Mutations in a nanobody designed against a PPOX class oxidoreductase

The target is a PPOX class F420-dependent oxidoreductase from an Actinomycetes bacterium.

Target sequence: MSVSSLTEERFISITTYKRDGSTASTAVWVMSDDERRLLVRTGAQTWKAKRIRRDPRVLVAASSASGKEKGPQIPGKARFLDPSEGPLVEQLADRKYGFLKKLSDGSIRLTSMIKRKQPEFVYLEITDRDEAGAEAGQQQV

Starting nanobody, numbered sequentially along the chain: EVQLVESGGGVVQPGGSLRLSCVASRINIKKHSMAWYRQTPGNQRDWLATILAGDDTFYADSVKGRFTVSRDNAKNTVYLQMNSLRPEDTALYYCRDVPRNYWGQGTLVTVSS

Predicted starting complex, target first:
């Protein structure tokens, strides 16, 4: 099953790996500009972002807004997008989430003014991951 | 070998128009998202416009209303119509096939008063 099966989902769960091999999962918004990739906006200082910098393996699944998974976990690999692609991801999110994104962005702006700290986002591309065989390569063949 | 070849760049006065073309070979772009970027010396490439496989379009704020991305799948070609050009639009313009991350070599646009 491919990450492309999740492009129409309202929310996905993204599961990241901790250093000890255990996992953590969170619900995120999901966007796509092409069926072969998922796009995600997240805070630059979140634990998921820090974990992905170390270990780009992720599991993604259809999810409720609260994080209850609604289907199978799909192996993916996450990559940080160049900041110049951020505006595209923001526009895709604007189109998909509409008023909810306006409310979310407004709340973030208010919090930033109160704390005198600018919000900092990073953007992820999630594509399909070969199972464990990709790590070993094609040495047997 | 997959290639994207941009053309249509040139020298134009402020307020003028140009149409850029990006012809793809050895891939079919019909079901691909395609995008345009530009780059000035010493800077990162800036995203300008994307056309999805379903022909929805998205534009950077700096070009919205002035630039239009389109495609002709029969010619395997993507276009960028650039109107109301300004000196700050001077750059090397690149076409990108998003799913395969292929880039052309670029076409130069110079807007000079």
């Amino acid at each position: 099953m491919s990450v492309s099966s999740l492009t129409e989902e309202r929310f996905i769960s993204i599961t990241t790996y901790k250093r000890d091999g255990s996992t953590a999962s969170t619900a995120v918004w999901v966007m796509s500009d092409d069926e072969r990739r998922l796009l995600v906006r997240t805070g630059a200082q979140t634990w998921k972002a820090k974990r992905i910098r170390r270990d780009p393996r992720v599991l993604v699944a259809a999810s409720s807004a609260s994080g209850k998974e609604k289907g199978p976990q799909i192996p993916g690999k996450a990559r940080f997008l160049d900041p110049s692609e951020g505006p595209l991801v923001e526009q895709l999110a604007d189109r998909k989430y509409g008023f909810l994104k306006k409310l979310s962005d407004g709340s973030i702006r208010l919090t930033s003014m109160i704390k005198r700290k600018q919000p900092e986002f990073v953007y992820l591309e999630i594509t399909d991951r070969d199972e464990a065989g990709a790590e070993a390569g094609q040495q047997q063949v | 070998e997959v290639q994207l070849v941009e053309s249509g760049g040139g020298v134009v006065q402020p307020g003028g128009s140009l149409r850029l073309s990006c012809v793809a070979s050895r891939i079919n772009i019909k079901k691909h998202s395609m995008a345009w970027y530009r780059q000035t010396p010493g800077n990162q490439r800036d995203w300008l416009a994307t056309i999805l496989a379903g022909d929805d379009t998205f534009y950077a704020d700096s070009v919205k209303g002035r630039f239009t991305v389109s495609r002709d799948n029969a010619k395997n070609t993507v276009y960028l119509q650039m109107n109301s050009l300004r000196p700050e639009d001077t750059a090397l313009y690149y076409c990108r096939d998003v799913p395969r991350n292929y880039w052309g070599q670029g076409t130069l646009v110079t807007v000079s008063s």

Every structure and outcome here is a computed view of the interface, not a laboratory measurement.

1. Status of P99Y: predicted affinity is greatly improved over the parent, here the starting design. In the binder's CDR3, P99 rests against target D34 alone, whereas tyrosine extends along the target loop of D34, E35 and R36. The binder's framework also engages further, with Y37 contacting and hydrogen bonding to target E85, and the W47 backbone hydrogen bonding to target S84. A longer side chain with a polar tip plausibly suits this charged loop better than a compact proline. The variant becomes the parent.

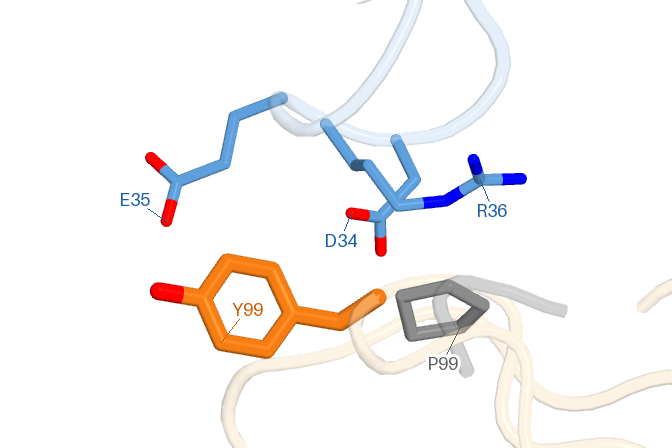
P99Y, with the old side chain in gray, the new one in orange, and target D34, E35 and R36 in blue. In every panel, a dashed line is a polar contact in that particular model; only those that persist from model to model count as bonds in the text.

2. Relative to the parent, Y99F greatly weakens the modelled association with the target. Without its hydroxyl, the ring leaves target D34 and E35 and lies against R36, R37 and T127. Binder Y37 loses its hold on target E85, and new contacts from binder W47, T50 and T57 do not compensate. The polar tip therefore seems to help keep the ring beside the acidic residues. The parent keeps Y99.

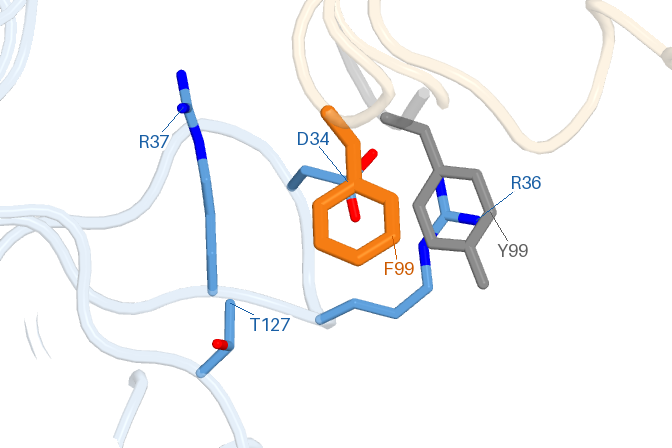
Y99F with target D34, R36, R37 and T127, the old binder laid onto the new pose.

3. Against the target, S33T makes for a much worse predicted binder. In the parent, S33 of CDR1 sits against target D34, hydrogen bonds to it through its own backbone, and also hydrogen bonds to the backbone of target D33. The variant cannot be placed reliably on the target, so its contacts are unknown. Threonine keeps the hydroxyl but adds a methyl group, which suggests that the site has very little spare room. S33 stays.

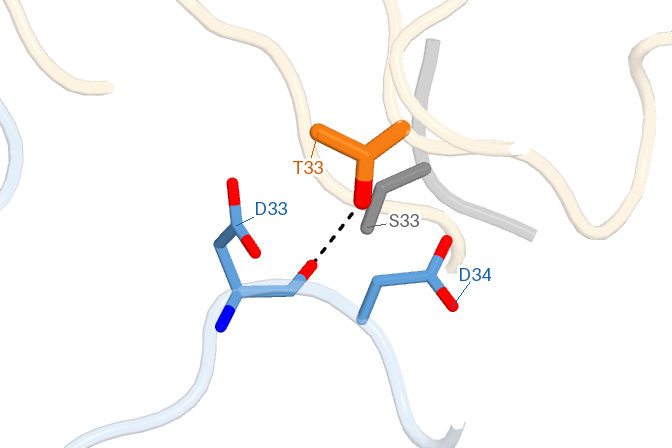
S33T with target D33 and D34.

4. S33R is a large loss for predicted binding. A positive side chain might seem a natural partner for target D33 and D34, yet no dependable binding arrangement emerges to replace the parent's close hydrogen bonds. Arginine is probably too long for a spot where the two backbones approach each other, whatever its charge offers. The parent is unchanged.

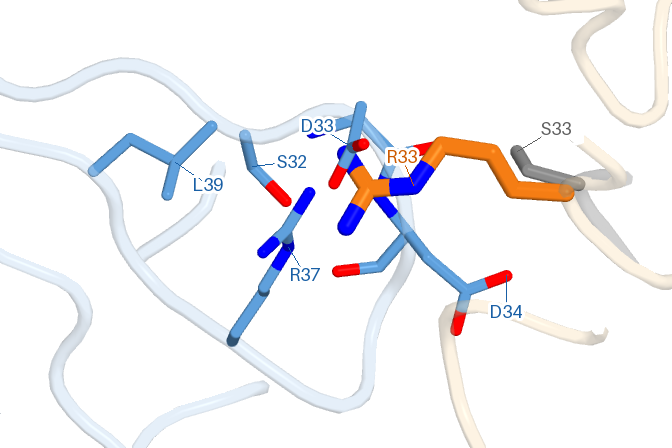
S33R laid onto the earlier design's pose, with target S32, D33, D34, R37 and L39.

5. The variant with S33Y and R96L, set against the parent, is predicted to bind much more weakly. An aromatic ring replaces the small CDR1 serine, and CDR3 loses an arginine that forms a salt bridge with target E85 while lying near the like charges of target R36, R37 and R79. Leucine would remove that repulsion and the salt bridge together. The variant's placement is uncertain, and the loss cannot be assigned to either mutation alone. Neither is kept.

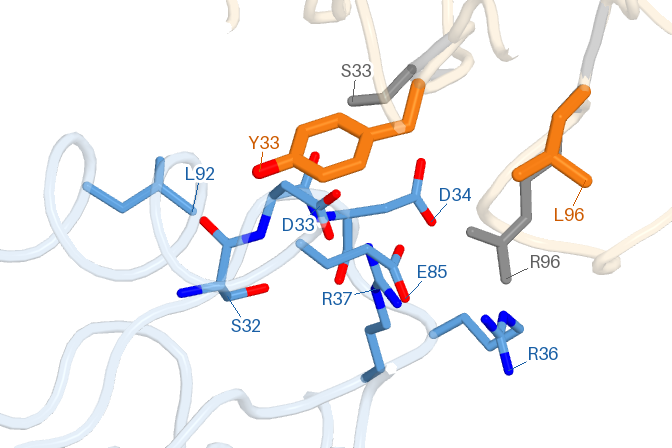
S33Y and R96L laid onto the earlier design's pose, with target S32, D33, D34, R36, R37, E85 and L92.

6. Against the target, the T50V variant is predicted to perform far worse than the parent. T50, in the binder's CDR2, only grazes target D33 and L88, and the valine variant has no well-defined position on the target. The side chains are nearly the same shape, so the missing hydroxyl may matter, but such slight contacts do not explain so large an effect. T50 is retained.

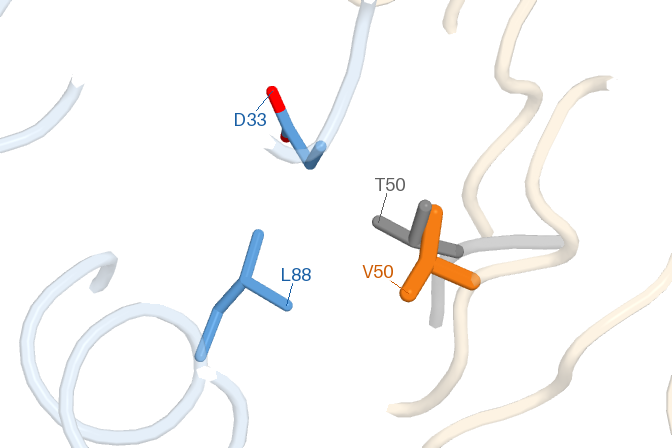
T50V with target D33 and L88.

7. Status of T57A with V98L: computed affinity is improved over the parent. Binder position 57, in CDR2, makes no lasting contact with the target as either threonine or alanine. In CDR3, L98 does what V98 does, resting on target D34 and hydrogen bonding through its backbone to target R36. The contacts thus leave the gain unexplained, and neither mutation can take the credit alone. Both pass into the new parent.

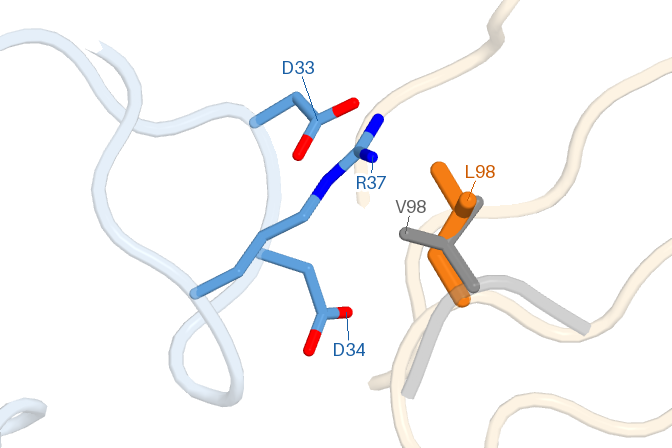
V98L with target D33, D34 and R37.

8. Relative to the parent, H32R sharply weakens the predicted association. H32 of the binder's CDR1 only brushes target D34, and arginine finds no stable partner on the target. Its neighbor S33 meanwhile loses both its backbone hydrogen bond to target D34 and its packing there. The damage may therefore be indirect, with the new side chain disturbing how CDR1 presents the serine. H32 stays.

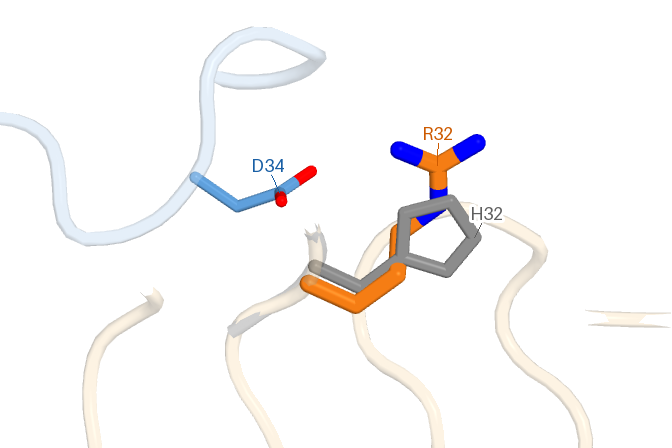
H32R with target D34.

9. Against the target, N101T is expected to make a much worse binder. N101 of CDR3 lies against target R36, whereas threonine has no persistent contact. Target R36 instead meets binder H32 and Y99 and forms a salt bridge with binder D97. Binder R96 escapes the like charges of target R36 and R37, while binder D46 loses contact with target S84. Several of these changes look favorable, so the contacts explain the result poorly, although the fit of asparagine against R36 may be worth more than its replacements. The parent keeps N101.

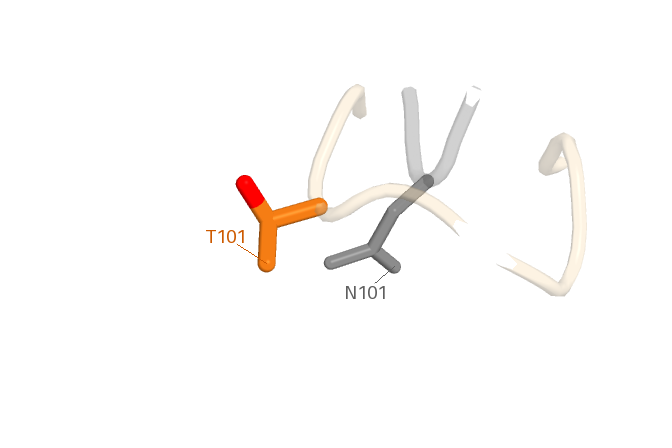
N101T, the old binder laid onto the new pose, with no target residue near enough to be drawn.

10. S33Y with N101E is a large loss for modelled binding. Both mutations alter binder residues that meet the same target loop, S33 at target D33 and D34, and N101 at target R36. Glutamate could in principle pair with that arginine, but the complex is too uncertain to show any new contacts. Crowding at binder position 33 would agree with the earlier variants there, though the two effects cannot be separated. Neither mutation is carried forward.

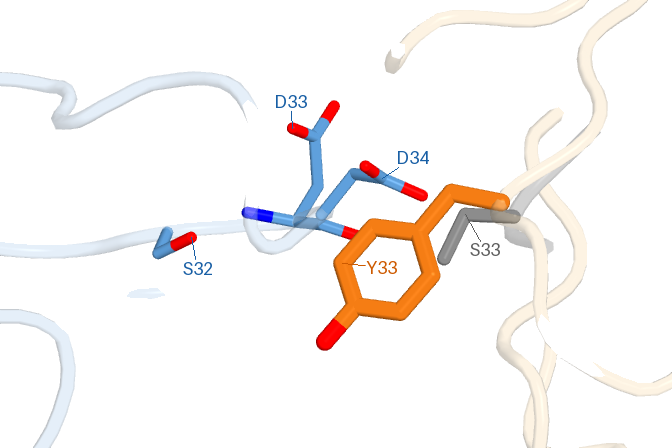
S33Y laid onto the earlier design's pose, with target S32, D33 and D34.

11. So, the Y99R variant versus the parent: the variant is predicted to bind tighter. In this parent, Y99 lies against target D34 and E35. Arginine preserves that packing and adds salt bridges to both carboxylates, which is the likely source of the gain. Together with the proline and phenylalanine results, this suggests that the position favors a long side chain that can donate hydrogen bonds, and better still a positively charged one. The R99 variant becomes the parent.

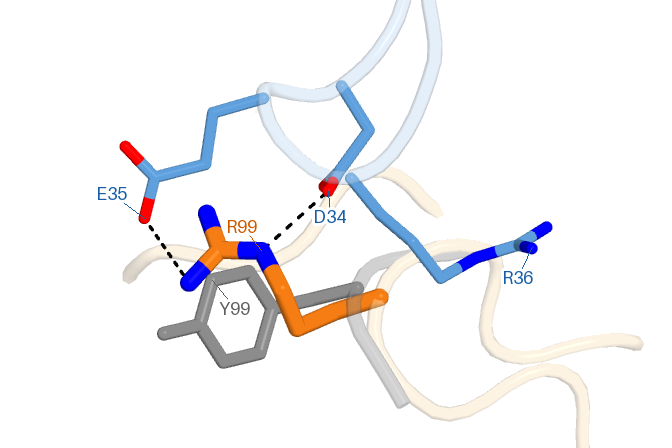
Y99R with target D34, E35 and R36.

12. Against the target, the L98W variant performs far worse than the parent in the prediction. Binder L98 here contributes a backbone hydrogen bond to target R36. Tryptophan presses against target D34 and R36, but the hydrogen bond disappears and the binder shifts on the target. Binder S33 loses its packing on target D34, and easing the like-charge contacts of binder R96 with target R36 and R79 does not make up the difference. The indole is probably too bulky for the parent's arrangement. L98 is retained.

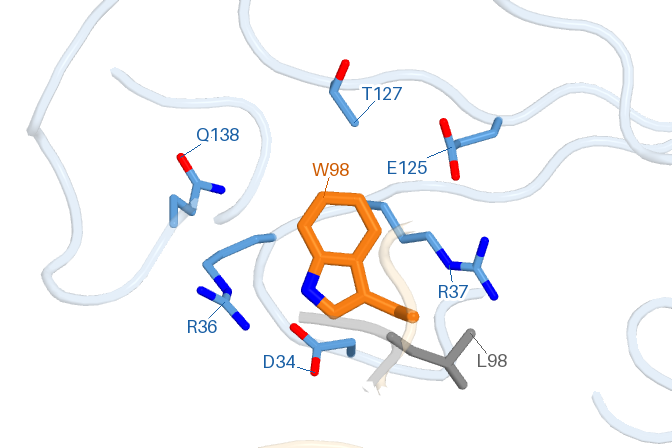
L98W with target D34, R36, R37, E125, T127 and Q138, the old binder laid onto the new pose.

13. Status of F58Q: predicted affinity is greatly diminished versus the parent. F58, in the binder's CDR2, lies on a helical surface formed by target L88, Q91, L92 and R95, where the leucines and the aliphatic stems of the polar residues offer a nonpolar bed. With glutamine, no trustworthy arrangement of the complex is found. A flexible, polar amide presumably cannot cover this patch as the flat ring does. F58 stays.

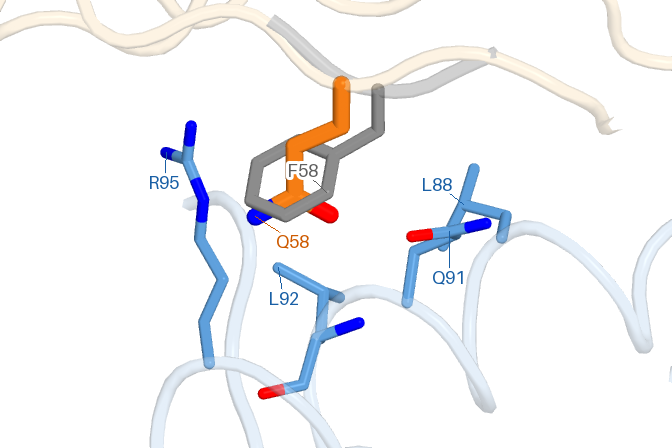
F58Q with target L88, Q91, L92 and R95.

14. Relative to the parent, F58W greatly weakens the computed association. Tryptophan still meets target Q91, L92 and R95 but no longer touches L88. Binder D46 and W47 lose their contacts with target S84, and W47 trades target E85 for Q91. Binder S33 gains a hydrogen bond to target D34, and binder Q44 reaches target D82. Aromatic character alone appears insufficient, and the smaller phenyl ring probably fits the helix more exactly. The parent again keeps F58.

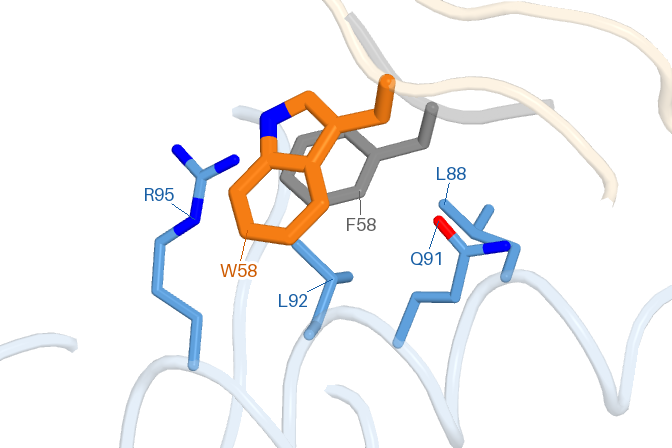
F58W with target L88, Q91, L92 and R95.

15. Against the target, G54N makes for a binder of essentially unchanged predicted affinity. Neither glycine nor asparagine at this CDR2 position holds a consistent contact with the target. The added amide apparently lies outside the interface, where it has little to gain or disturb. The mutation is not adopted.

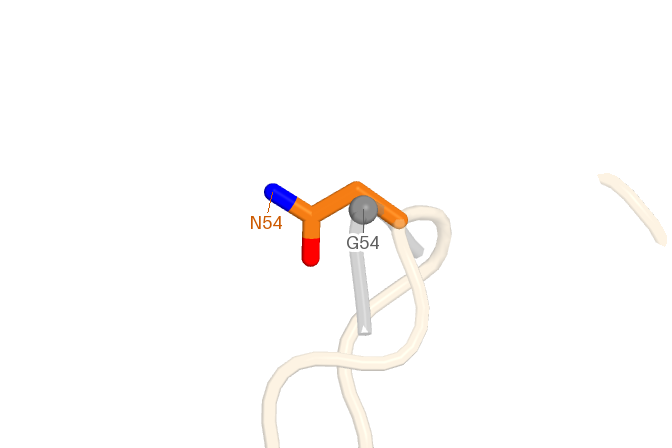
G54N, with no target residue near enough to be drawn.

16. L52F is about neutral for predicted binding. Leucine and phenylalanine at this CDR2 position both rest on target D33, an acidic residue that probably offers little reward for extra nonpolar surface. Elsewhere, binder S33, Q44, D46 and W47 show the same gains and losses as with F58W. Their lack of net effect here suggests that the F58W penalty arises at position 58 itself. The parent keeps L52.

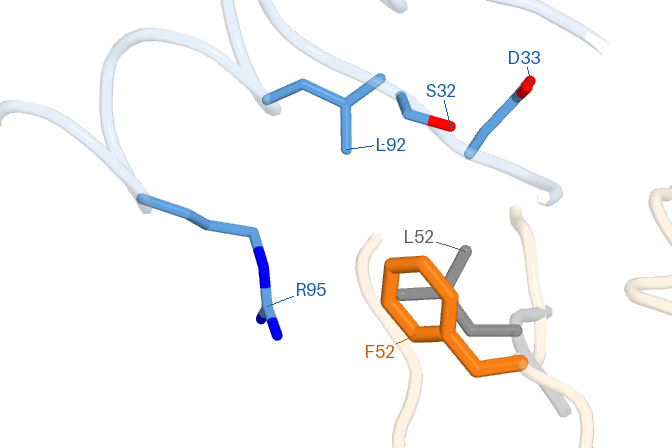
L52F with target S32, D33, L92 and R95.

The best design overall is variant 11, which carries T57A, V98L and P99R relative to the start. It is predicted to bind far better than the starting nanobody, and its interface is modelled with confidence.

Final sequence: EVQLVESGGGVVQPGGSLRLSCVASRINIKKHSMAWYRQTPGNQRDWLATILAGDDAFYADSVKGRFTVSRDNAKNTVYLQMNSLRPEDTALYYCRDLRRNYWGQGTLVTVSS

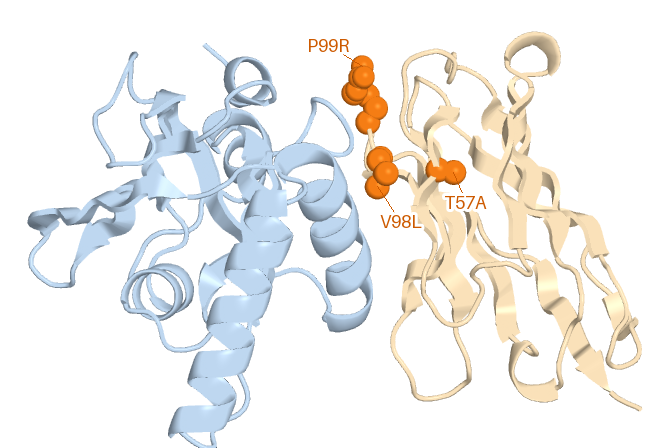
The whole final complex, with the target in pale blue, the binder in pale orange, and the side chains that differ from the start as orange spheres.

The predictions favor a binder that engages both the target's charged loop from D33 to R37 and its helical surface from S84 to R95. At the loop, they favor a small serine at binder position 33, hydrogen bonded to target D33 and D34, and an arginine at 99 that pairs with target D34 and E35. Tyrosine is the next best residue tried at 99. Target R36 is met by binder N101 and by the backbone of L98, a leucine whose advantage is seen only together with A57.

On the helical surface, the predictions favor phenylalanine at binder position 58, lying over target L88, Q91, L92 and R95. Around it, binder D56 pairs with target R95, the Y59 backbone hydrogen bonds to target Q91, and framework W47 covers target E85, P87 and L88. Binder Y37 and R96 both hold target E85, the arginine despite positive neighbors on the target. None of these supporting residues is mutated on its own, so their roles rest on modelled contacts.

The predictions disfavor added bulk at binder position 33, tryptophan at 98, a purely nonpolar ring at 99, and either a polar amide or a larger ring at 58. They also favor keeping H32, T50 and N101, however modest their contacts appear, while positions 52 and 54 tolerate the substitutions tried without benefit. Added positive charge near the acidic loop is favored at 99, where the side chain reaches the carboxylates, and disfavored at 32 and 33.